User: The target is a nuclear transport factor 2 family protein from Bacteroidota.

Target sequence: MQKLTLIVFCLLTQFSVALAQKSDLDLVKETVQNYMDGGTYGDTAKMAKVFHPTAFMKFVDVKTGEFRDVPIAKYLEGGKANAGKKSERNTKILNIDITGTAAQAKLELEYPTFKFIDYFNLLKINGEWKVVSKIFFREEKK

Starting minibinder: NELLRKQYEELIDLALIAMAQNYGISDSIEEKLEEVAEKFLEEFMAKNGSATSDELVKLARKVVDYVLENQ

Predicted structure:
């Protein structure tokens, strides 16, 4: 009786711990939310948590057609110039797709006169989802 | 002279990245950033001799703020 009761209690506590684990969708949303909040509030600590050290930002300058390739270390260092600045923008996750340890996210960052559409590739590395690439486009609203 | 040139190039890179992150870059904005960065760095160097990495980040913030306020 007492030994069986203890075994059942241990099984129930293990089940409860398993049910409390966050899904991969929740974890990817957290990483993306840290990116969006990092940018909106100039929170450089949140921004630094988002990226794998080998990540990059690539884009085409819409006026010149010039391809730009920015290593994430440069992106984060330049971003310190925005520390503590609140941006007037609304952020939205448009889509998340997850397969195993790989994911994509599409974001909308809406400012008063334009918006960014961001595409992220993410990997789950040592239990954490990290952005390994960012590409984006600036879209004028008027 | 060589130190000034190197720190000017680093300041421009920091300011361009900061502007691009939140506001985007046009040819006119890039030209203005370069002009303002040169002025602000010359003033800083005349007073201080050189800039640390942290000081260049602070200068980049001032450059970006000035360009945004005067566009």
């Amino acid at each position: 009786m007492q030994k069986l009761t203890l075994i059942v209690f241990c099984l129930l506590t293990q089940f409860s711990v398993a049910l409390a684990q966050k899904s991969d969708l929740d974890l990817v949303k957290e990483t993306v939310q840290n990116y969006m909040d990092g940018g909106t509030y100039g929170d450089t600590a949140k921004m630094a948590k988002v990226f794998h050290p080998t990540a990059f930002m690539k884009f085409v300058d819409v006026k010149t057609g010039e391809f730009r390739d920015v290593p994430i270390a440069k992106y984060l260092e330049g971003g310190k110039a925005n520390a503590g600045k609140k941006s007037e923008r609304n952020t939205k996750i448009l889509n998340i797709d997850i397969t195993g340890t790989a994911a994509q996210a599409k974001l909308e960052l809406e400012y008063p006169t334009f918006k960014f559409i961001d595409y992220f590739n993410l990997l789950k590395i040592n239990g954490e989802w990290k952005v390994v690439s960012k590409i984006f486009f600036r879209e004028e609203k008027k | 002279n060589e130190l000034l040139r190197k720190q000017y190039e680093e300041l421009i890179d920091l300011a361009l990245i900061a502007m691009a992150q939140n506001y985007g870059i046009s040819d006119s904005i890039e030209e203005k950033l370069e002009e303002v960065a040169e002025k602000f760095l010359e003033e800083f160097m005349a007073k201080n001799g050189s800039a640390t990495s942290d000081e260049l980040v602070k200068l980049a913030r001032k450059v970006v703020d000035y360009v945004l306020e005067n566009q």

All structures and effects on binding here are computed estimates, not measurements.

How would you characterise the impact of A20D+Q21L+D65N on the bound state?

Model: It is predicted to be greatly destabilised, with no reliable pose. The binder's Gln21 had hydrogen-bonded to target Tyr75 and Asn82, which leucine cannot do, and its Asp65 had paired with target Lys85. A20D also puts charge near target Phe116. Any of these could contribute.

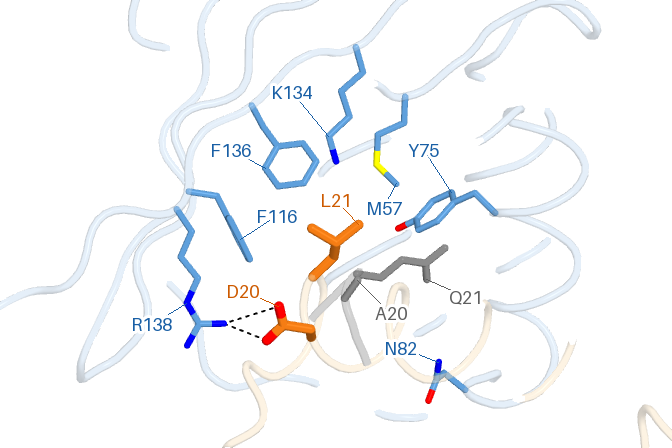
Q21L and A20D near target Tyr75, Asn82 and Phe116, with old side chains gray, new ones orange and target residues blue. Each close-up shows one of several predicted models, with close polar atoms joined by dashes; the discussion ignores those that don't recur across predictions.

User: Does L14G+Y23Q improve or worsen binding?

Model: It improves predicted binding and becomes the baseline. In the binder's first helix, Gly14 gives up leucine's packing on target Glu77, while Gln23 hydrogen-bonds to the backbone of target Lys85, which tyrosine only grazed. The pose shifts, pairing binder Glu10 and Asp13 with target Lys74 and Arg68 respectively. Neither change can be credited alone.

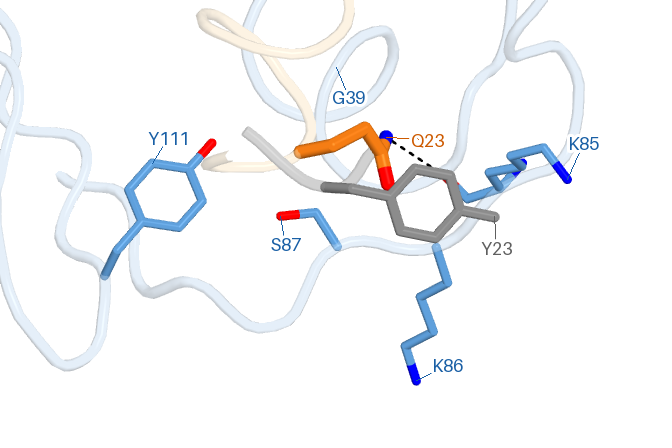
Y23Q near target Lys85 and Ser87, with the old binder overlaid on the new pose.

User: For G14Y+I17E+M19L, which way does binding move?

Model: Sharply downward, in the prediction. Binder Tyr14 and Leu19 gain packing, but Glu17 puts charge where isoleucine lay against target Met57, Val70 and Tyr75, probably a poor trade. Binder Asp13 also loses target Lys74.

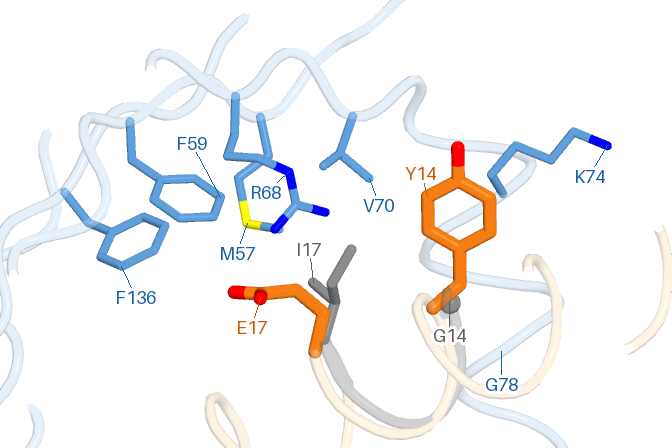
I17E and G14Y near target Met57, Val70 and Lys74.

User: With M19Y+N22V, is binding tightened or loosened?

Model: Much loosened, by the look of the model. Binder Tyr19 packs on target Asn82, but Val22 cannot make asparagine's hydrogen bond to target Tyr75. Binder Gln23 also loses its bond to target Lys85.

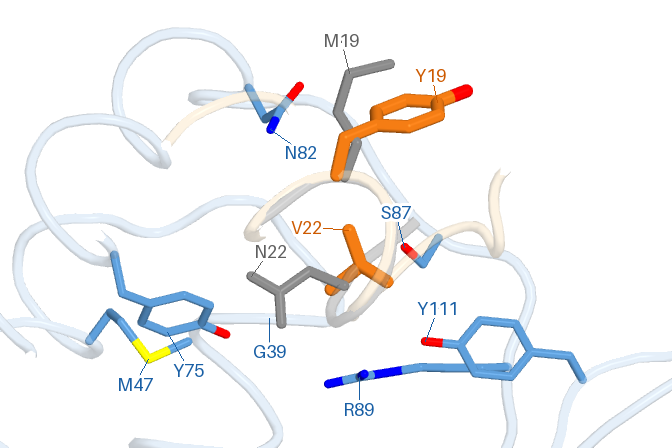
N22V and M19Y near target Tyr75 and Asn82.

User: What does M19E do to the bound state?

Model: It is predicted to destabilise it strongly. Where binder Met19 only brushed target Asn82, glutamate hydrogen-bonds to it and pairs with target Lys85. However, binder Ile17 leaves target Tyr75, and binder Asp27 trades target Lys63 for proximity to the like-charged Asp61. Those losses may outweigh the gains.

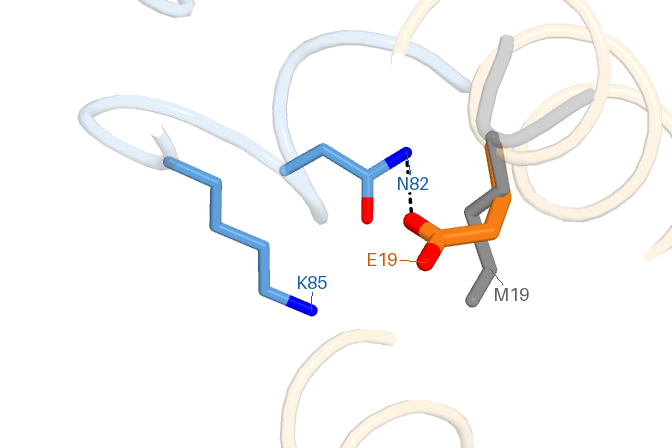
M19E beside target Asn82 and Lys85.

User: Is binding better or worse with G14E+A20L+Q23L?

Model: Far worse, as modelled, with no dependable pose. Leucine lacks the amide of binder Gln23, which had bonded to target Lys85, and enlarging binder Gly14 and Ala20 may crowd the interface.

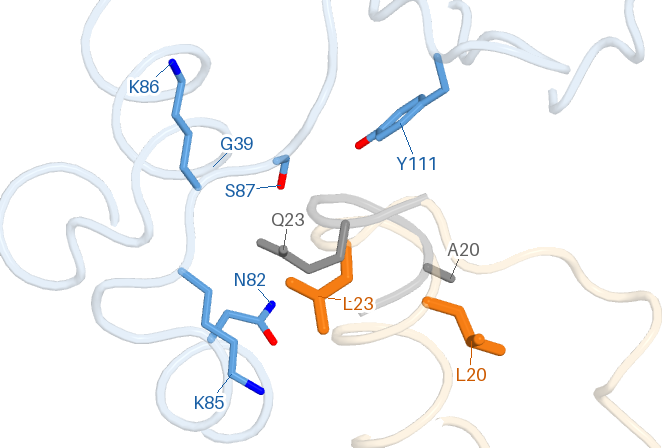
Q23L and A20L near target Asn82 and Lys85.

User: Which direction does binding take with L11V+D13N+I17A?

Model: Steeply downward, with no trustworthy complex predicted. Binder Asp13 loses the charge that paired with target Arg68 and Lys74. Shortening binder Leu11 and Ile17 probably also costs packing on target Glu77 and the hydrophobic patch around Val70.

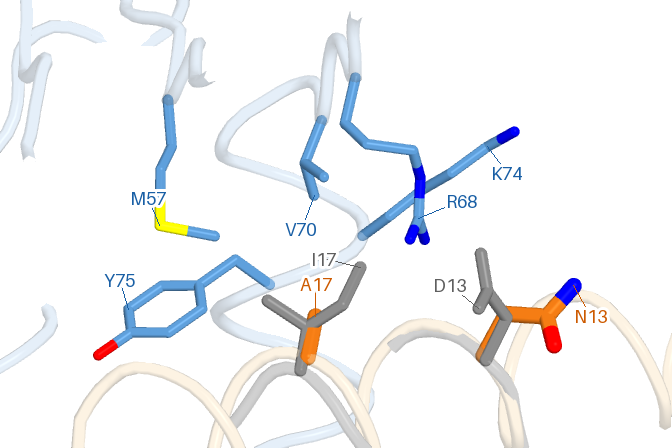
I17A and D13N near target Arg68, Val70 and Lys74.

User: Does A15V+M19Y+R61K tighten or loosen binding?

Model: It is expected to loosen it greatly, and the pose is uncertain. Binder Ala15 sat against target Gly78, where valine may not fit. In the binder's third helix, lysine may not reproduce the bond from Arg61 to the backbone of target Ala83.

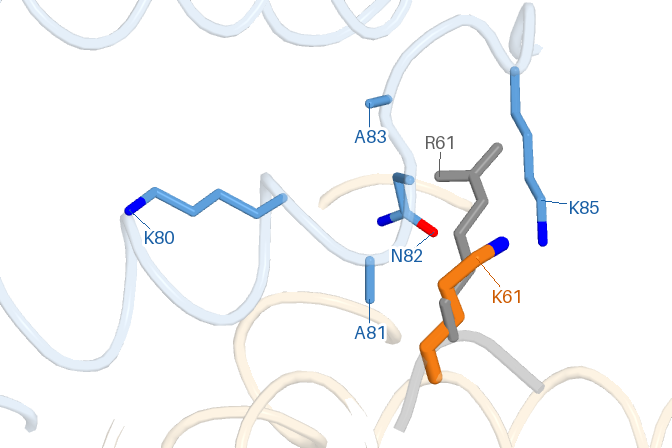
R61K near target Ala81, Ala83 and Lys85.

User: How does G24P affect the bound state?

Model: It is heavily destabilised in the prediction, leaving no clear pose. Binder Gly24 only skimmed target Tyr111 and Phe114, so contacts explain little. Proline may forbid a backbone shape this loop needs.

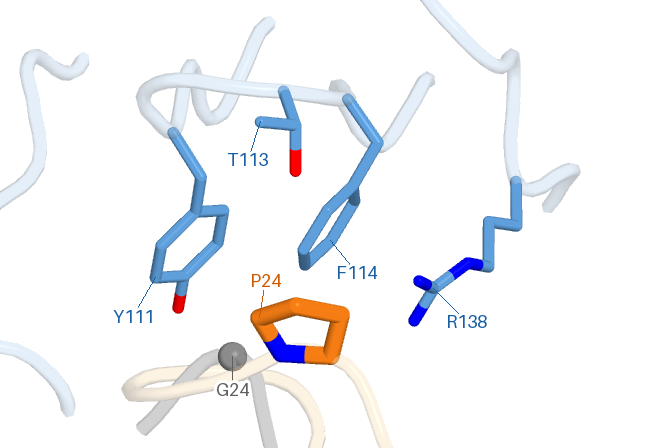
G24P near target Tyr111 and Phe114, overlaid on the earlier pose.

User: Can you tell me whether L11M+S26D+K62E improves or worsens binding?

Model: It worsens predicted binding considerably. Binder Met11 packs on target Glu77 as leucine did, Asp26 only grazes the target, and Glu62 has no steady contact. Elsewhere, binder Asp13 and Ile17 lose target Lys74 and Val70, though which change causes this is unclear.

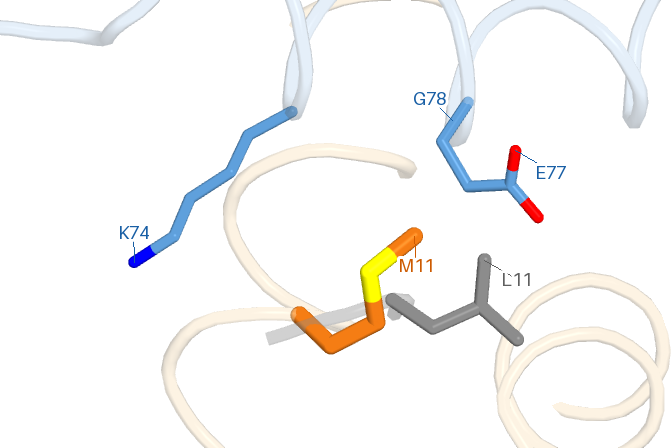
L11M near target Lys74 and Glu77.

User: For N22L+R61E, which way does binding go?

Model: Far downward, as computed. Both binder positions keep their packing, but Leu22 loses the hydrogen bond to target Tyr75, and Glu61 the one to target Ala83. Those bonds may matter more than relieving repulsion from target Lys85.

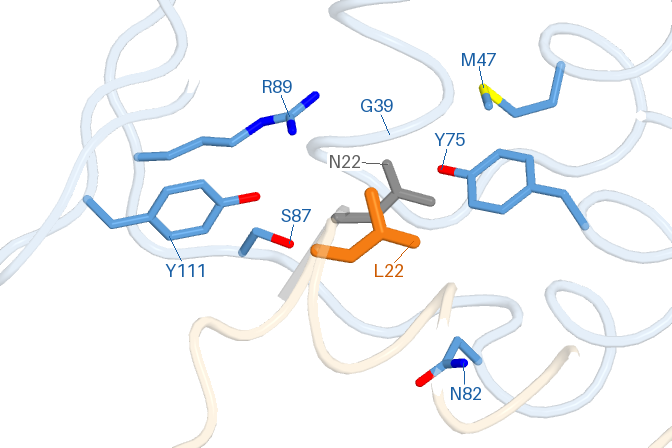
N22L near target Gly39 and Tyr75.

User: With G24L+R61V, is binding tighter or looser?

Model: Much looser, the model suggests. Binder Leu24 gains packing on target Asn82, but Val61 cannot bond to target Ala83. Binder Asn22 and Gln23 also lose their bonds to target Tyr75 and Lys85, perhaps because the adjoining loop is strained.

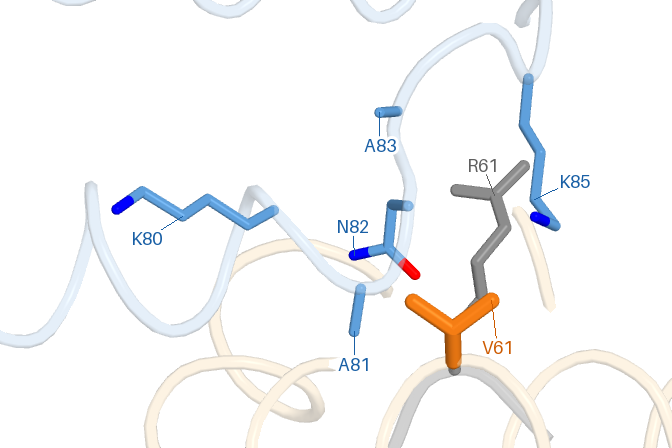
R61V near target Ala81 and Ala83.

User: What is the impact of D27F on the bound state?

Model: It is predicted to be stabilised, and this becomes the baseline. Binder loop position 27 exchanges a salt bridge with target Lys63 for packing on target Phe59. Aromatic contact may be worth more here than an ion pair, even though binder Ile17 and Val64 lose some packing.

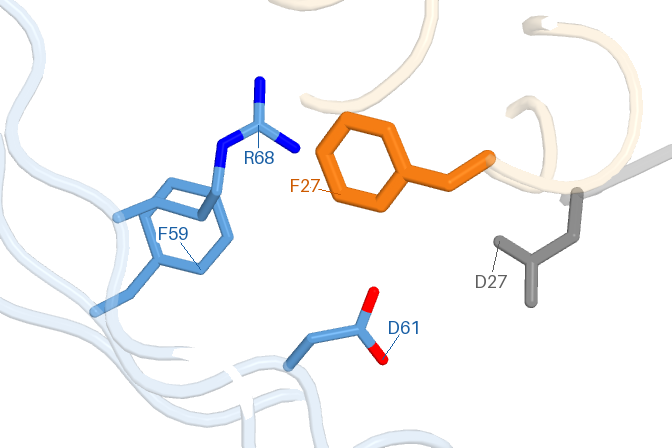
D27F near target Phe59 and Asp61, with the old binder overlaid on the new pose.

User: Does D13M+Q21L+L68A help or hurt binding?

Model: It hurts predicted binding badly, with no credible pose. Binder Gln21 had packed among target Met57, Tyr75 and Phe136 while hydrogen-bonding to Lys134, a bond leucine cannot make. The other changes remove salt bridges to target Arg68 and Lys74 and trim a side chain resting on target Lys85.

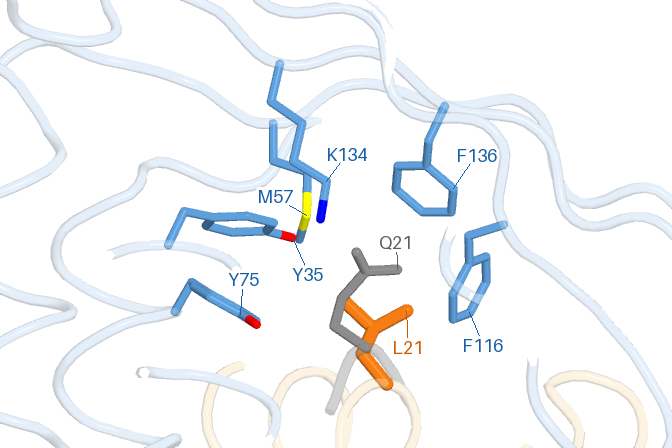
Q21L among target Met57, Tyr75, Lys134 and Phe136.

User: In which direction does E10D+Q21M+G24L move binding?

Model: Strongly downward, with no settled pose predicted. Methionine also lacks the amide of binder Gln21, the shorter Asp10 may miss target Lys74, and the binder's loop loses its flexible glycine. Their effects cannot be separated.

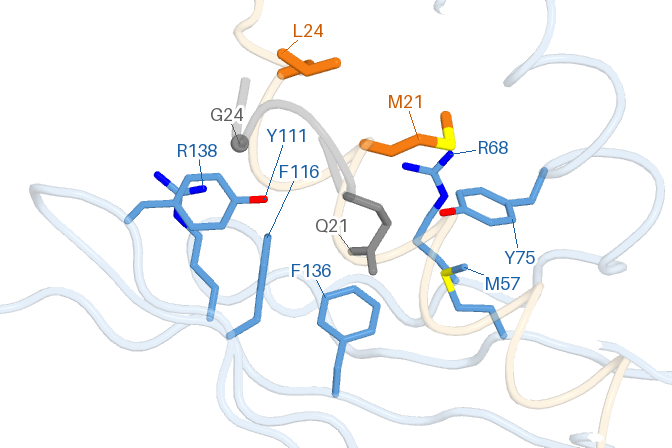
Q21M and G24L near target Tyr75, Tyr111 and Phe136, overlaid on the earlier pose.

User: Is binding tightened or loosened by S26D+K32Q+L68D?

Model: Tightened, in the model, making this the baseline. Binder Asp68 forms a salt bridge with target Lys85, where leucine only packed. That is a plausible cause, though not isolated, as binder Asp26 merely brushes target Arg138 and Gln32 has no steady contact. Binder Arg61 gains a bond to the backbone of target Ala81, while binder Phe27 leaves target Phe59.

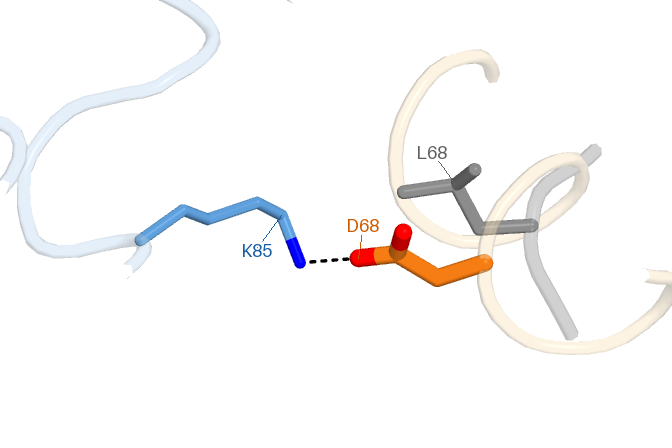
L68D beside target Lys85.

User: How does the bound state respond to A15N+M19E+D68N?

Model: It is predicted to be severely destabilised, without a convincing pose. Binder Asn68 gives up the charge paired with target Lys85, Asn15 may crowd target Gly78, and M19E was already unfavourable alone.

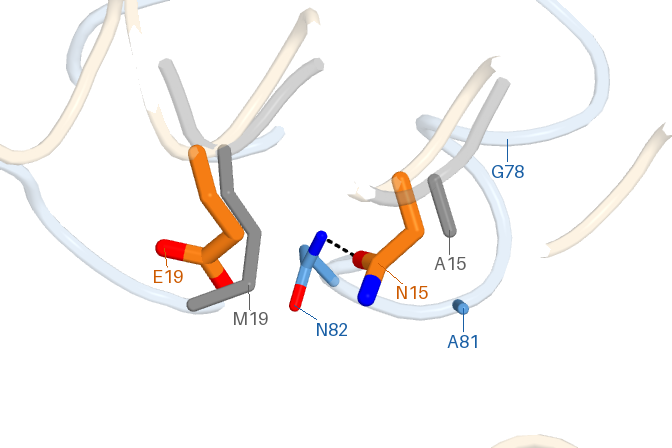
A15N and M19E near target Gly78, Ala81 and Asn82.

User: Does D13N improve or worsen binding?

Model: Neither; it looks neutral in the prediction, so the baseline stays. Binder Asn13 replaces the salt bridges to target Arg68 and Lys74 with a hydrogen bond to Lys74, still packing against it. The charge seems dispensable here, which points to L11V or I17A in the earlier trial containing D13N.

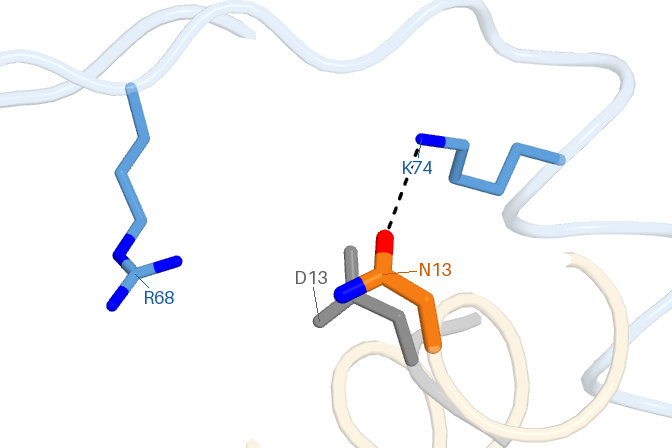
D13N beside target Arg68 and Lys74.

User: For L11P+A15F+R61W, which way does binding shift?

Model: Far downward, with no reliable pose computed. Proline probably disrupts the binder's first helix, phenylalanine may clash near target Gly78, and tryptophan is unlikely to match arginine's bonds to the backbone of target Ala81 and Ala83.

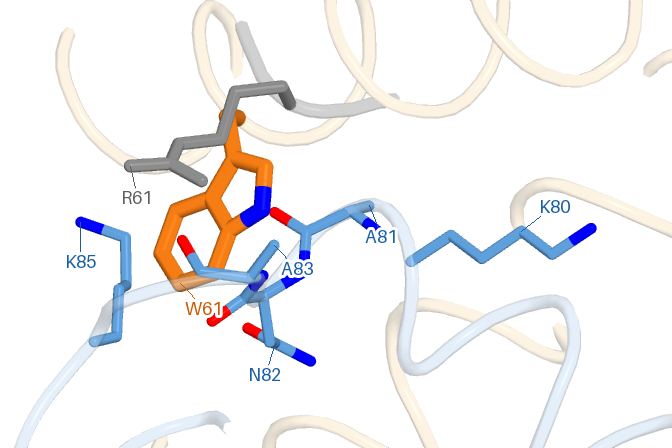
R61W near target Ala81 and Ala83, overlaid on the earlier pose.

User: Which design is best overall?

Model: The one carrying L14G+Y23Q+S26D+D27F+K32Q+L68D. It is predicted to bind far better than the start, and its interface is modelled with confidence.

Final sequence: NELLRKQYEELIDGALIAMAQNQGIDFSIEEQLEEVAEKFLEEFMAKNGSATSDELVKLARKVVDYVDENQ

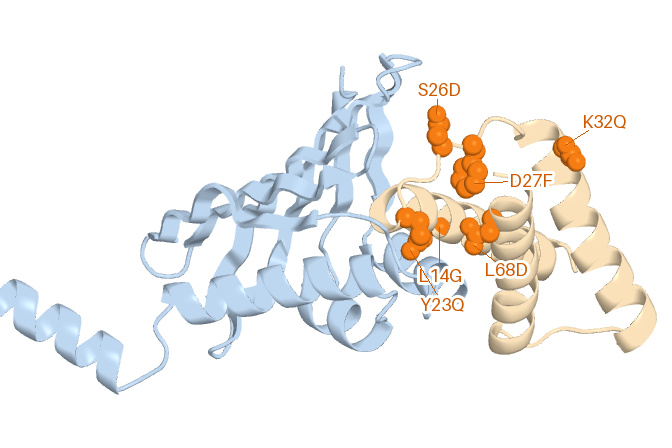
The final complex, with the target pale blue, the binder pale orange and changed side chains as orange spheres.

User: What does this target want from a binder?

Model: The predictions favour amides at the end of the binder's first helix: Gln21 reaching target Lys134 amid hydrophobic residues, Asn22 bonding to target Tyr75, and Gln23 to the backbone of target Lys85. Earlier in that helix, they favour small residues at 14 and 15, hydrophobic Leu11 and Ile17, and Glu10 with aspartate or asparagine at 13 facing target Lys74.

In the binder's third helix, they favour Arg61 bonding to the target backbone, with Asp65 and Asp68 pairing with target Lys85. In the loop, they favour Gly24, and phenylalanine over aspartate at 27, although its contact does not persist.

They argue against hydrophobic replacements for the three amides, bulk at 14 or 15, charge at 17, glutamate at 19 and proline at 24. Only the last two were tested alone, so the other cautions are less certain.